# A minibinder against a DUF6985 protein, residue by residue

Our target was a DUF6985 domain-containing protein from Paenibacillus, possibly just one domain of it: MEFDLTWLGTFEISIFGIRKNVILSISGSEEGDFTNDQIEAYSNFLKEKQRFITEAEDGLYSYYQSVCMDYRERFGKGTDDALAPLISDKSQFGDLVSLTHVVIRMFPRNKRIVGLLFDSRWETSLGVAVKFKNENLSEVGFQDIVLYSLLR

Our starting point was a minibinder of 63 residues: MTPLEKRVARIAKRLGGDEEVREMLEALRELAERHPNIDEDLSDEELAEDLLLYIGARRSREQ

Folding the sequences together gives this model.
């Protein structure tokens, strides 16, 4: 448990029309080696970065539209427009989320997982993430989905 | 209790006893309530690591 090594780097991503320097986080073994799956996931992400970003933008927008009304109801009048505004276009989304990390975790059983972690205006407790599995968008939801191996 | 919950209870009992059982089961149930796709094909060590990580993260948010 104490021997999970994390390599940190930064790189620049433009997402929702905003240039961000984000943290790349890759968990390594205690020997310092990445698995072949992690190397492949990293290589594929770099090779197709624009596609990953475009799919994340589309997926996150669709997710927000699916949860927005529930969040607005929970926040109530007077707060809902500030934290979960109604929007009609992806261009309005840049102020609602901030990409902070790209994570490539060591998931033991045959998975290439890349997660994009966002701060969001509407979900500050559990956060928001976009999960790619084997280079395909798999899920958008709470950051849980990229943090725990028991979640597929 | 489900088979997965019984498995977690056994793991937690070995790790710390009744309080650990309660806390790890609560973690599992919170995750299962939020997420329909629980992968049960994990080793006991992997499952414990996830649930302990979750408990630690939850405690940090509550500080």
């Amino acid at each position: 448990m104490e021997f999970d090594l994390t390599w940190l780097g930064t790189f620049e991503i433009s997402i929702f029309g905003i240039r961000k320097n984000v943290i790349l986080s890759i968990s390594g073994s205690e020997e310092g080696d990445f698995t072949n799956d992690q190397i492949e996931a990293y290589s594929n992400f770099l090779k197709e970065k624009q596609r990953f970003i475009t799919e994340a933008e589309d997926g996150l927008y669709s997710y927000y539209q699916s949860v927005c009304m529930d969040y607005r109801e929970r926040f109530g009048k007077g707060t809902d427009d500030a934290l979960a505004p109604l929007i009609s276009d992806k261009s309005q989304f840049g102020d609602l989320v901030s990409l902070t990390h790209v994570v490539i975790r060591m998931f033991p059983r045959n998975k290439r997982i890349v997660g994009l972690l966002f701060d969001s205006r509407w979900e500050t407790s559990l956060g928001v993430a976009v999960k790619f599995k084997n280079e395909n968008l798999s899920e958008v939801g709470f950051q849980d989905i990229v943090l725990y191996s028991l979640l597929r | 209790m489900t088979p997965l919950e019984k498995r977690v209870a056994r793991i937690a009992k070995r790790l710390g006893g009744d309080e650990e059982v309660r806390e790890m089961l609560e973690a599992l149930r919170e995750l299962a309530e939020r997420h329909p796709n629980i992968d049960e094909d994990l080793s006991d060590e992997e499952l414990a690591e996830d649930l302990l990580l979750y408990i630690g993260a939850r405690r940090s948010r509550e500080q």

Let me walk you around the site. In the starting model, the binder's second helix lay against target Leu126, Phe142 and Asp144. The loop after that helix ran along the target's tail, Leu150 to Arg152, and reached target Arg109, while the third helix covered target Tyr148 and Ser149.

Every structure and every effect on binding that I describe was computed, not measured. A script chose the substitutions and made each variant from the best design up to that point, which I'll call the current lead.

## Helix 2 and its neighbours

We began with L31R/L42I, and the predicted verdict on binding was far worse. Binder Leu31, in helix 2, had rested against target Asp144, Tyr148 and Leu150, and binder Leu42, in the loop, against target Arg109, Ser149 and Leu150. The variant could not be placed reliably on the target. I suspect that a charged arginine suited its largely nonpolar surroundings poorly, but this pair could not establish that.

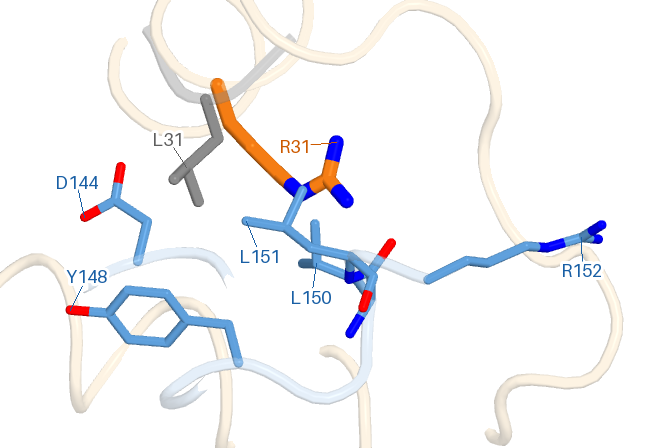
L31R laid onto the earlier pose, with the old side chain gray, the new one orange, and target Asp144, Tyr148, Leu150, Leu151 and Arg152 blue. Dashes in these pictures mark polar contacts in a single prediction; the text goes by what most predictions agree on, which may be fewer bonds.

The next change was R34I/L47M, and the modelled hold on the target became much looser. Binder Arg34 had formed a salt bridge with target Asp144 while lying against Leu126 and Phe142. Binder Leu47, in helix 3, had only grazed target Leu150. No trustworthy pose emerged. Isoleucine cannot make a salt bridge, which offered one explanation, although the methionine may have contributed.

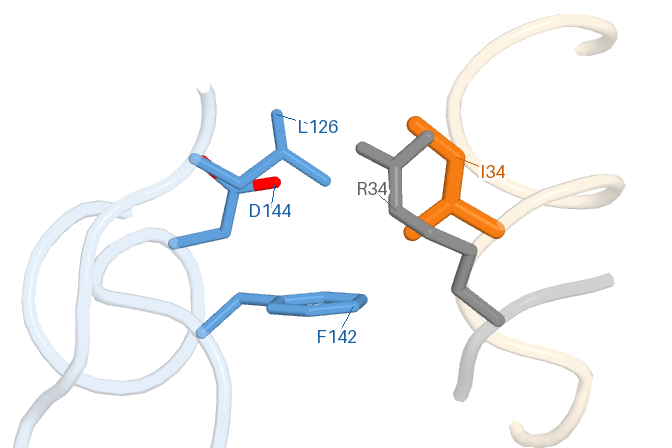
R34I beside target Leu126, Phe142 and Asp144.

With R34H alone, affinity was expected to fall sharply. Again the binder found no convincing position, and this time one substitution was responsible. Arginine carries a positive charge at the end of a long aliphatic stem, so it can serve an acid and a hydrophobic patch together. Histidine, shorter and mostly neutral, probably could not do both jobs.

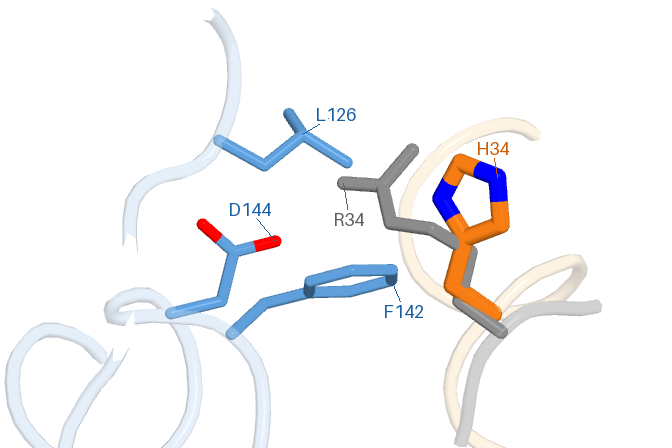
R34H beside target Leu126, Phe142 and Asp144.

## Helix 3 and the loop before it

As I read the prediction, A57M was a gain for binding. Binder Ala57, in helix 3, had scarcely reached target Tyr148, whereas the longer methionine packed against target Met1. Binder Arg61 also gained a hydrogen bond to the backbone of target Ser125, although some contacts with target Leu150 and Arg152 disappeared. The extra hydrophobic reach plausibly helped, and this variant became the current lead.

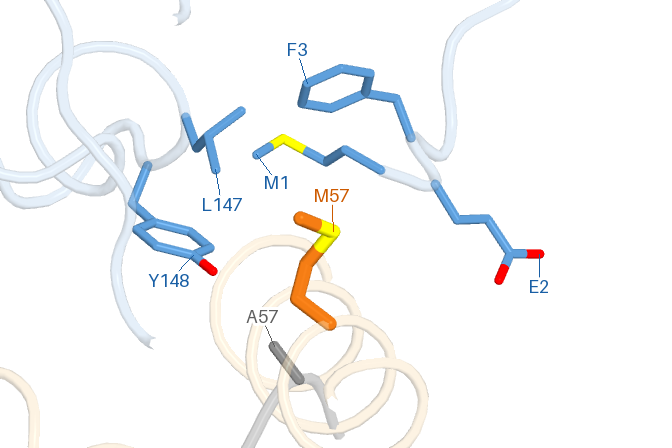
A57M with target Met1, Glu2, Phe3, Leu147 and Tyr148.

With L42W/Y54S in place, computed binding was far weaker than for the current lead. Binder Leu42 had sat against target Ser149 and Leu150, and binder Tyr54, in helix 3, against target Tyr148. There was no dependable new pose to inspect. Tryptophan might have crowded the loop, serine might have left a gap where a ring had been, or both.

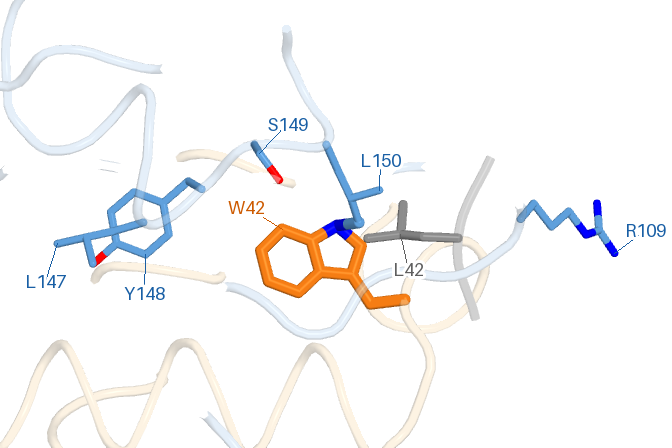
L42W with target Arg109 and Leu147 through Leu150.

For L42I by itself, the computed verdict was that binding held steady, and the current lead stayed. The binder's isoleucine kept contact with target Leu150 and gave up Ser149, so a similarly sized hydrophobic residue seemed adequate. Looking back, that pointed to L31R as the likelier problem in our first variant, although the background had since changed.

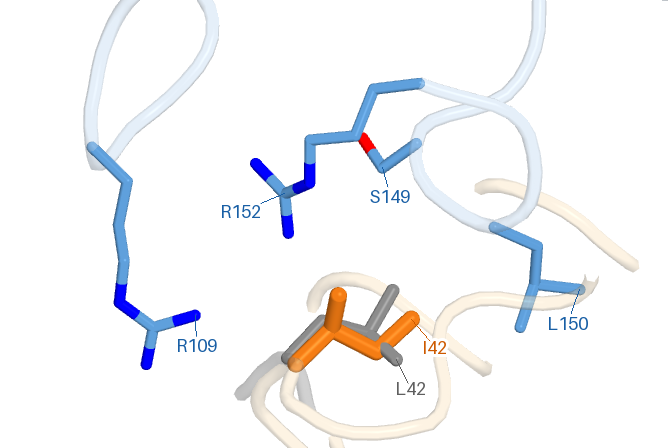
L42I with target Arg109, Ser149, Leu150 and Arg152.

Then came Y54H, and the predicted hold was much looser. Where binder Tyr54 had leaned on target Tyr148, histidine made no consistent contact. The binder shifted, and its Asp39 lost a salt bridge to target Arg152. A new hydrogen bond from binder Asp50 to target Ser149 evidently did not compensate. I inferred that the smaller, more polar ring could not replace tyrosine's packing surface.

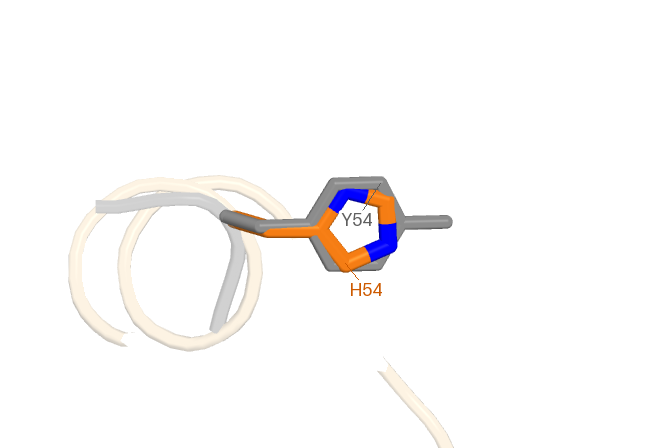
Y54H with the old binder laid onto the new pose and no target residue near enough to draw.

In the event of H35G, affinity was predicted to drop steeply. Binder His35, at the start of the loop, had hydrogen-bonded to target Asp144 and touched Leu151; glycine kept neither interaction. The pose moved, bringing binder Glu45 and Glu46 onto target Phe107 but taking binder Arg34 off target Phe142. Removing the side chain probably cost an anchor and may also have made the loop too flexible.

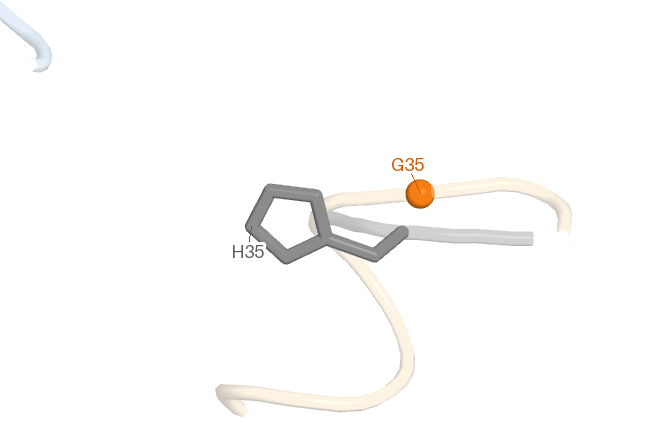
H35G with the old binder laid onto the new pose and no target residue within drawing range.

To my eye, L53I was a loss for modelled binding. In helix 3, binder Leu53 had contacted target Tyr148, and isoleucine kept that partner while adding target Phe3. So the contacts did not explain the result. One possibility is that isoleucine, which branches close to the backbone, sat less comfortably in the helix.

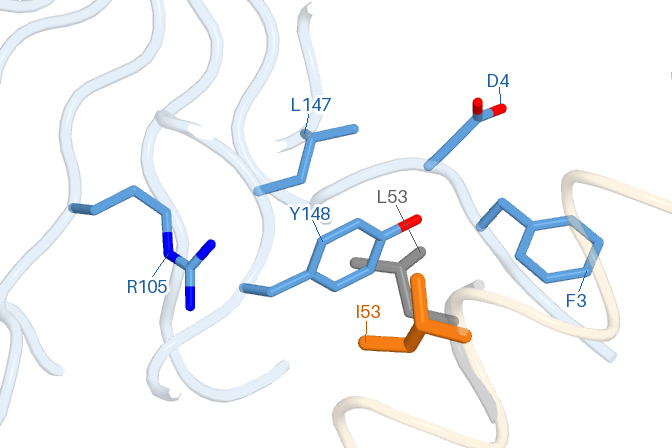
L53I with target Phe3, Asp4, Arg105, Leu147 and Tyr148.

## Position 50 and the periphery

With L42I/D50T in place, predicted binding was about the same as for the current lead, which was retained. Yet the pose was different. Binder Asp50, in helix 3, had hydrogen-bonded to the backbone of target Ser149 and Leu150. Threonine instead bonded to target Arg105 and packed against Leu147, while binder Ile42 had no stable partner. Two distinct arrangements had fared alike.

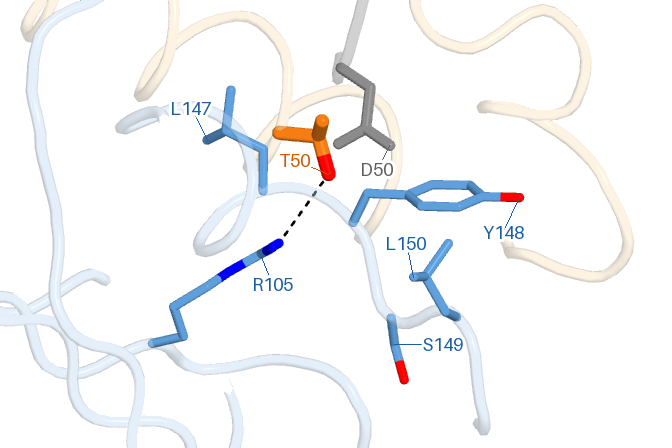
D50T with target Arg105 and Leu147 through Leu150.

For D50T/S60A, the modelled verdict was improved binding, and both substitutions entered the current lead. Binder Thr50 again hydrogen-bonded to target Arg105, now touching both Leu147 and Leu150. Its hydroxyl and methyl groups seemed well matched to that mixed surface. Near the end of helix 3, binder Ala60 just brushed target His101, where serine had made no lasting contact.

The binder also shifted: its Leu31 moved from target Asp144 and Tyr148 onto Leu147, its Leu15 met target Phe3, and its Glu45 met target Phe107. This comparison alone could not divide the credit between the two substitutions.

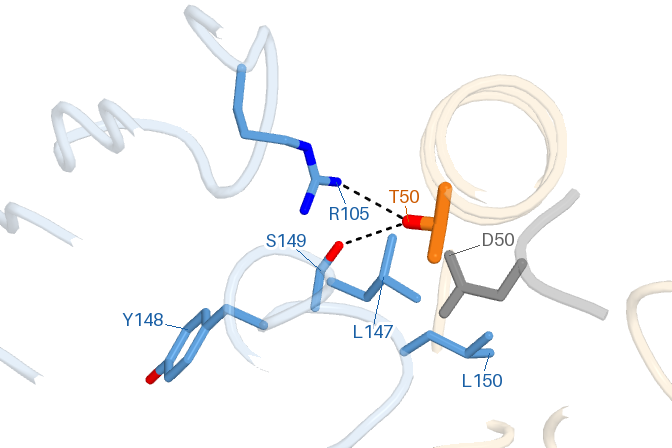
D50T in the D50T/S60A variant, with target Arg105 and Leu147 through Leu150.

The next change was L4F, and the computed hold became tighter, so it was carried forward. Neither leucine nor phenylalanine at this position in the binder's first helix touched the target consistently. Elsewhere, binder Asp39 gained packing against target Leu150, and binder Glu46 reached target Pro108 and hydrogen-bonded to the backbone of Ser149. Perhaps the larger ring adjusted how the helices sat together, but no direct contact accounted for the gain.

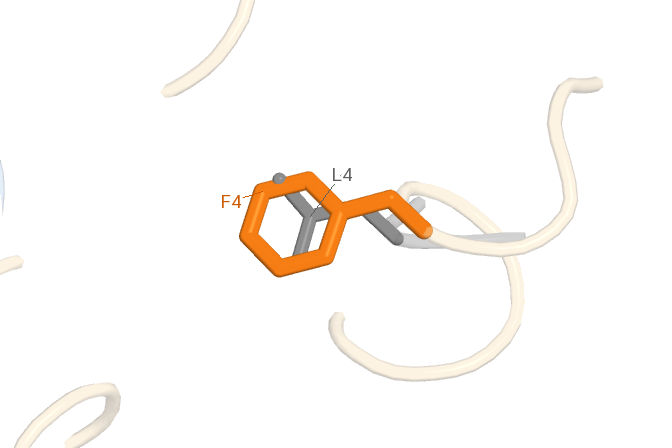
L4F, with no target residue close enough to draw.

Given L42M/E45A, affinity was expected to decrease. Locally, little seemed lost: binder Met42 kept target Leu150 and added Ser149, while binder Ala45 touched target Phe107 as glutamate had. Farther away, however, binder Leu15, His35 and Ile38 lost their packing against target Phe3, Asp144 and Leu151, respectively. Those losses may have outweighed the additions, though I could not assign them to either substitution.

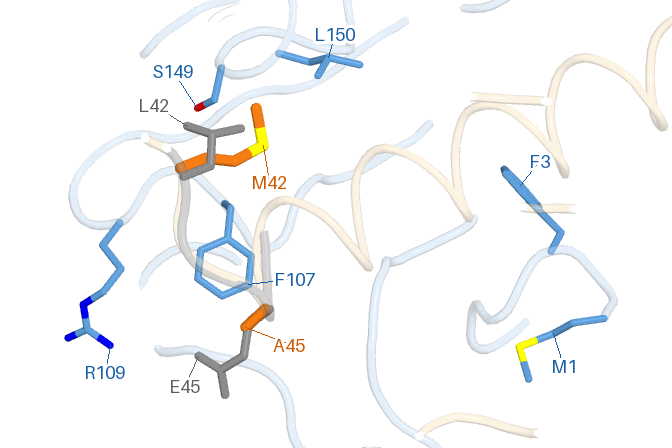
L42M/E45A with target Met1, Phe3, Phe107, Arg109, Ser149 and Leu150.

The way I saw it, T50W was a large predicted loss for binding. Binder Thr50 had fitted among target Arg105, Leu147 and Leu150, and with tryptophan there the complex could no longer be modelled with confidence. Most likely the bulky indole did not fit a space that had accommodated a small side chain.

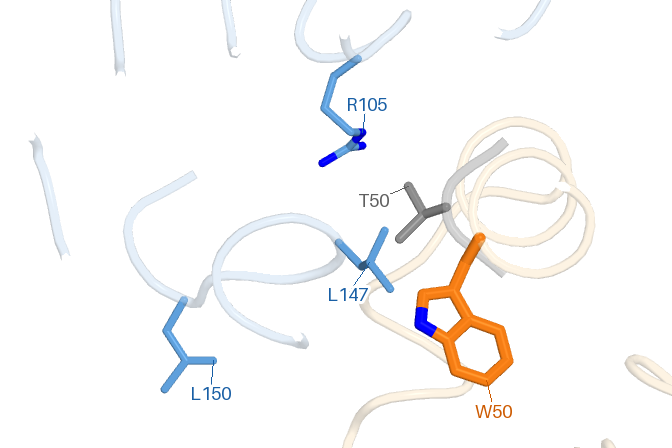
T50W with target Arg105, Leu147 and Leu150.

With N37D in place, modelled binding was weaker than for the current lead. In the binder's loop, asparagine and aspartate both merely skimmed target Leu150, so the direct contact told us little. But neighbouring binder Ile38 came off target Leu151, binder Leu15 left target Phe3, and binder Glu46 lost its bond to the backbone of target Ser149. The added negative charge may have altered the loop's shape.

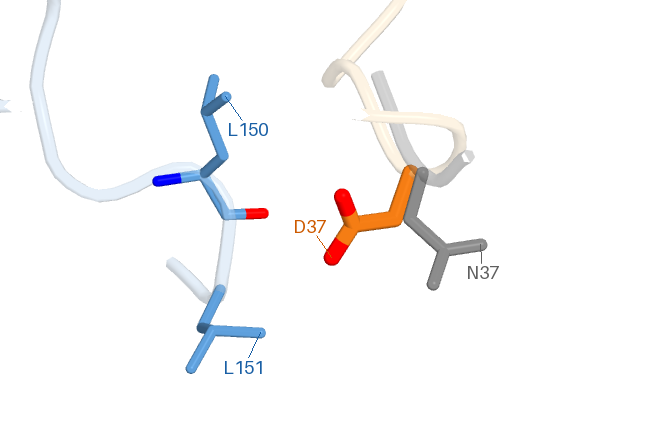
N37D beside target Leu150 and Leu151.

For T50D, which restored the starting residue, the predicted verdict was worse binding. Binder Asp50 recovered its hydrogen bonds to the backbone of target Ser149 and Leu150, and the pose slid back, with binder Leu31 leaving target Leu147 for Asp144 and Tyr148. This variant isolated position 50 and favored threonine in this background. Aspartate was well supplied with hydrogen bonds, but perhaps they did not repay the cost of partly burying its charge.

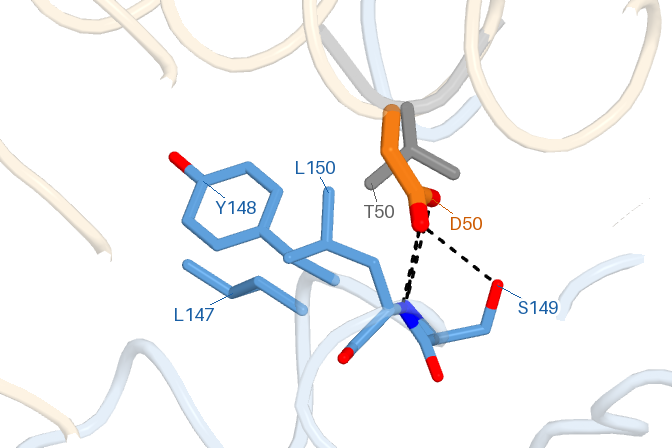
T50D with the old binder laid onto the new pose, beside target Leu147 through Leu150.

Another change was T50I, and the computed hold was looser. The binder's isoleucine still packed against target Leu147, but it lost Leu150 and the hydrogen bond to target Arg105. Binder Ile38 and Asp39 also lost packing along the target's tail. Isoleucine branches like threonine but is larger and has no hydroxyl, so I inferred that hydrophobic contact alone was not enough here.

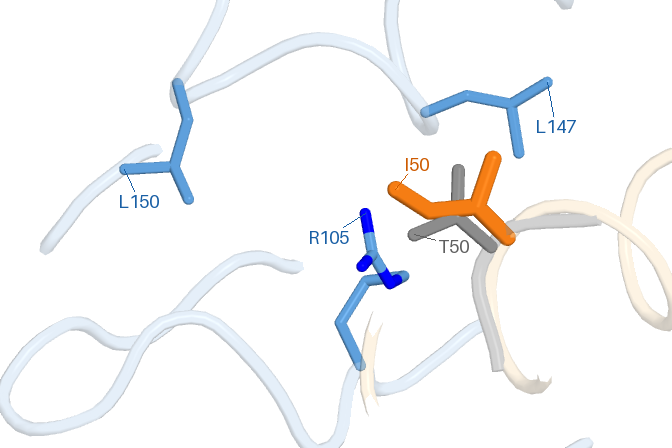
T50I with target Arg105, Leu147 and Leu150.

## The interface as a whole

The best design overall carried L4F/D50T/A57M/S60A: MTPFEKRVARIAKRLGGDEEVREMLEALRELAERHPNIDEDLSDEELAETLLLYIGMRRAREQ

It was predicted to bind far better than the starting design, and its interface was modelled with confidence. Notice that several binder residues had changed partners along the way. Leu31, Leu53 and Tyr54 had all begun on target Tyr148 and ended on Leu147. Binder Met57, first seen against target Met1, now lay among target Leu117, Gln143, Val146 and Leu147.

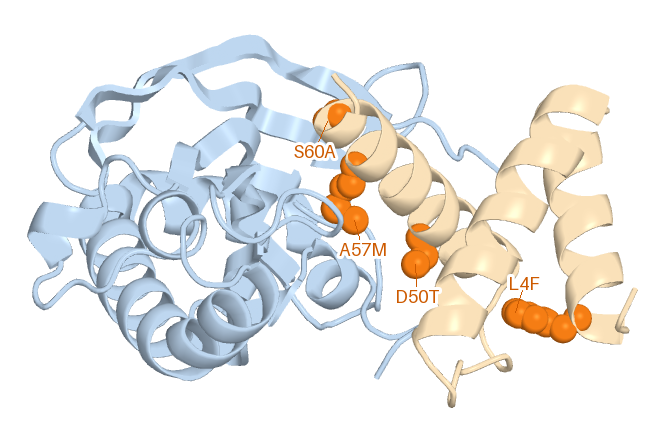
The final complex, with the target pale blue, the binder pale orange and the side chains that differ from the start as orange spheres.

So what did this target want from a binder? The predictions favored a hydrophobic cluster around target Leu147, built from binder Leu31, Leu53, a large aromatic at 54 and a long nonpolar side chain at 57. Within it, at 50, they favored a small, neutral residue able both to pack and to hydrogen-bond to target Arg105. Threonine did better there than aspartate, isoleucine or tryptophan.

Around that cluster, they favored keeping binder Arg34 and His35 as polar partners for target Asp144, with a medium-sized hydrophobic residue at 42 beside target Leu150. Binder Glu49 paired with target Arg105, and binder Arg61 bonded to target Ser125 and Gln143, though neither position was varied. Binder Phe4 appeared to help indirectly, and Ala60 was never tested alone.

Finally, the predictions argued against shortening the binder's side chains at 34, 35 or 54, placing bulk at 50, branching near the backbone at 53 or adding a negative charge at 37. Less certainly, they also argued against a charged residue at 31.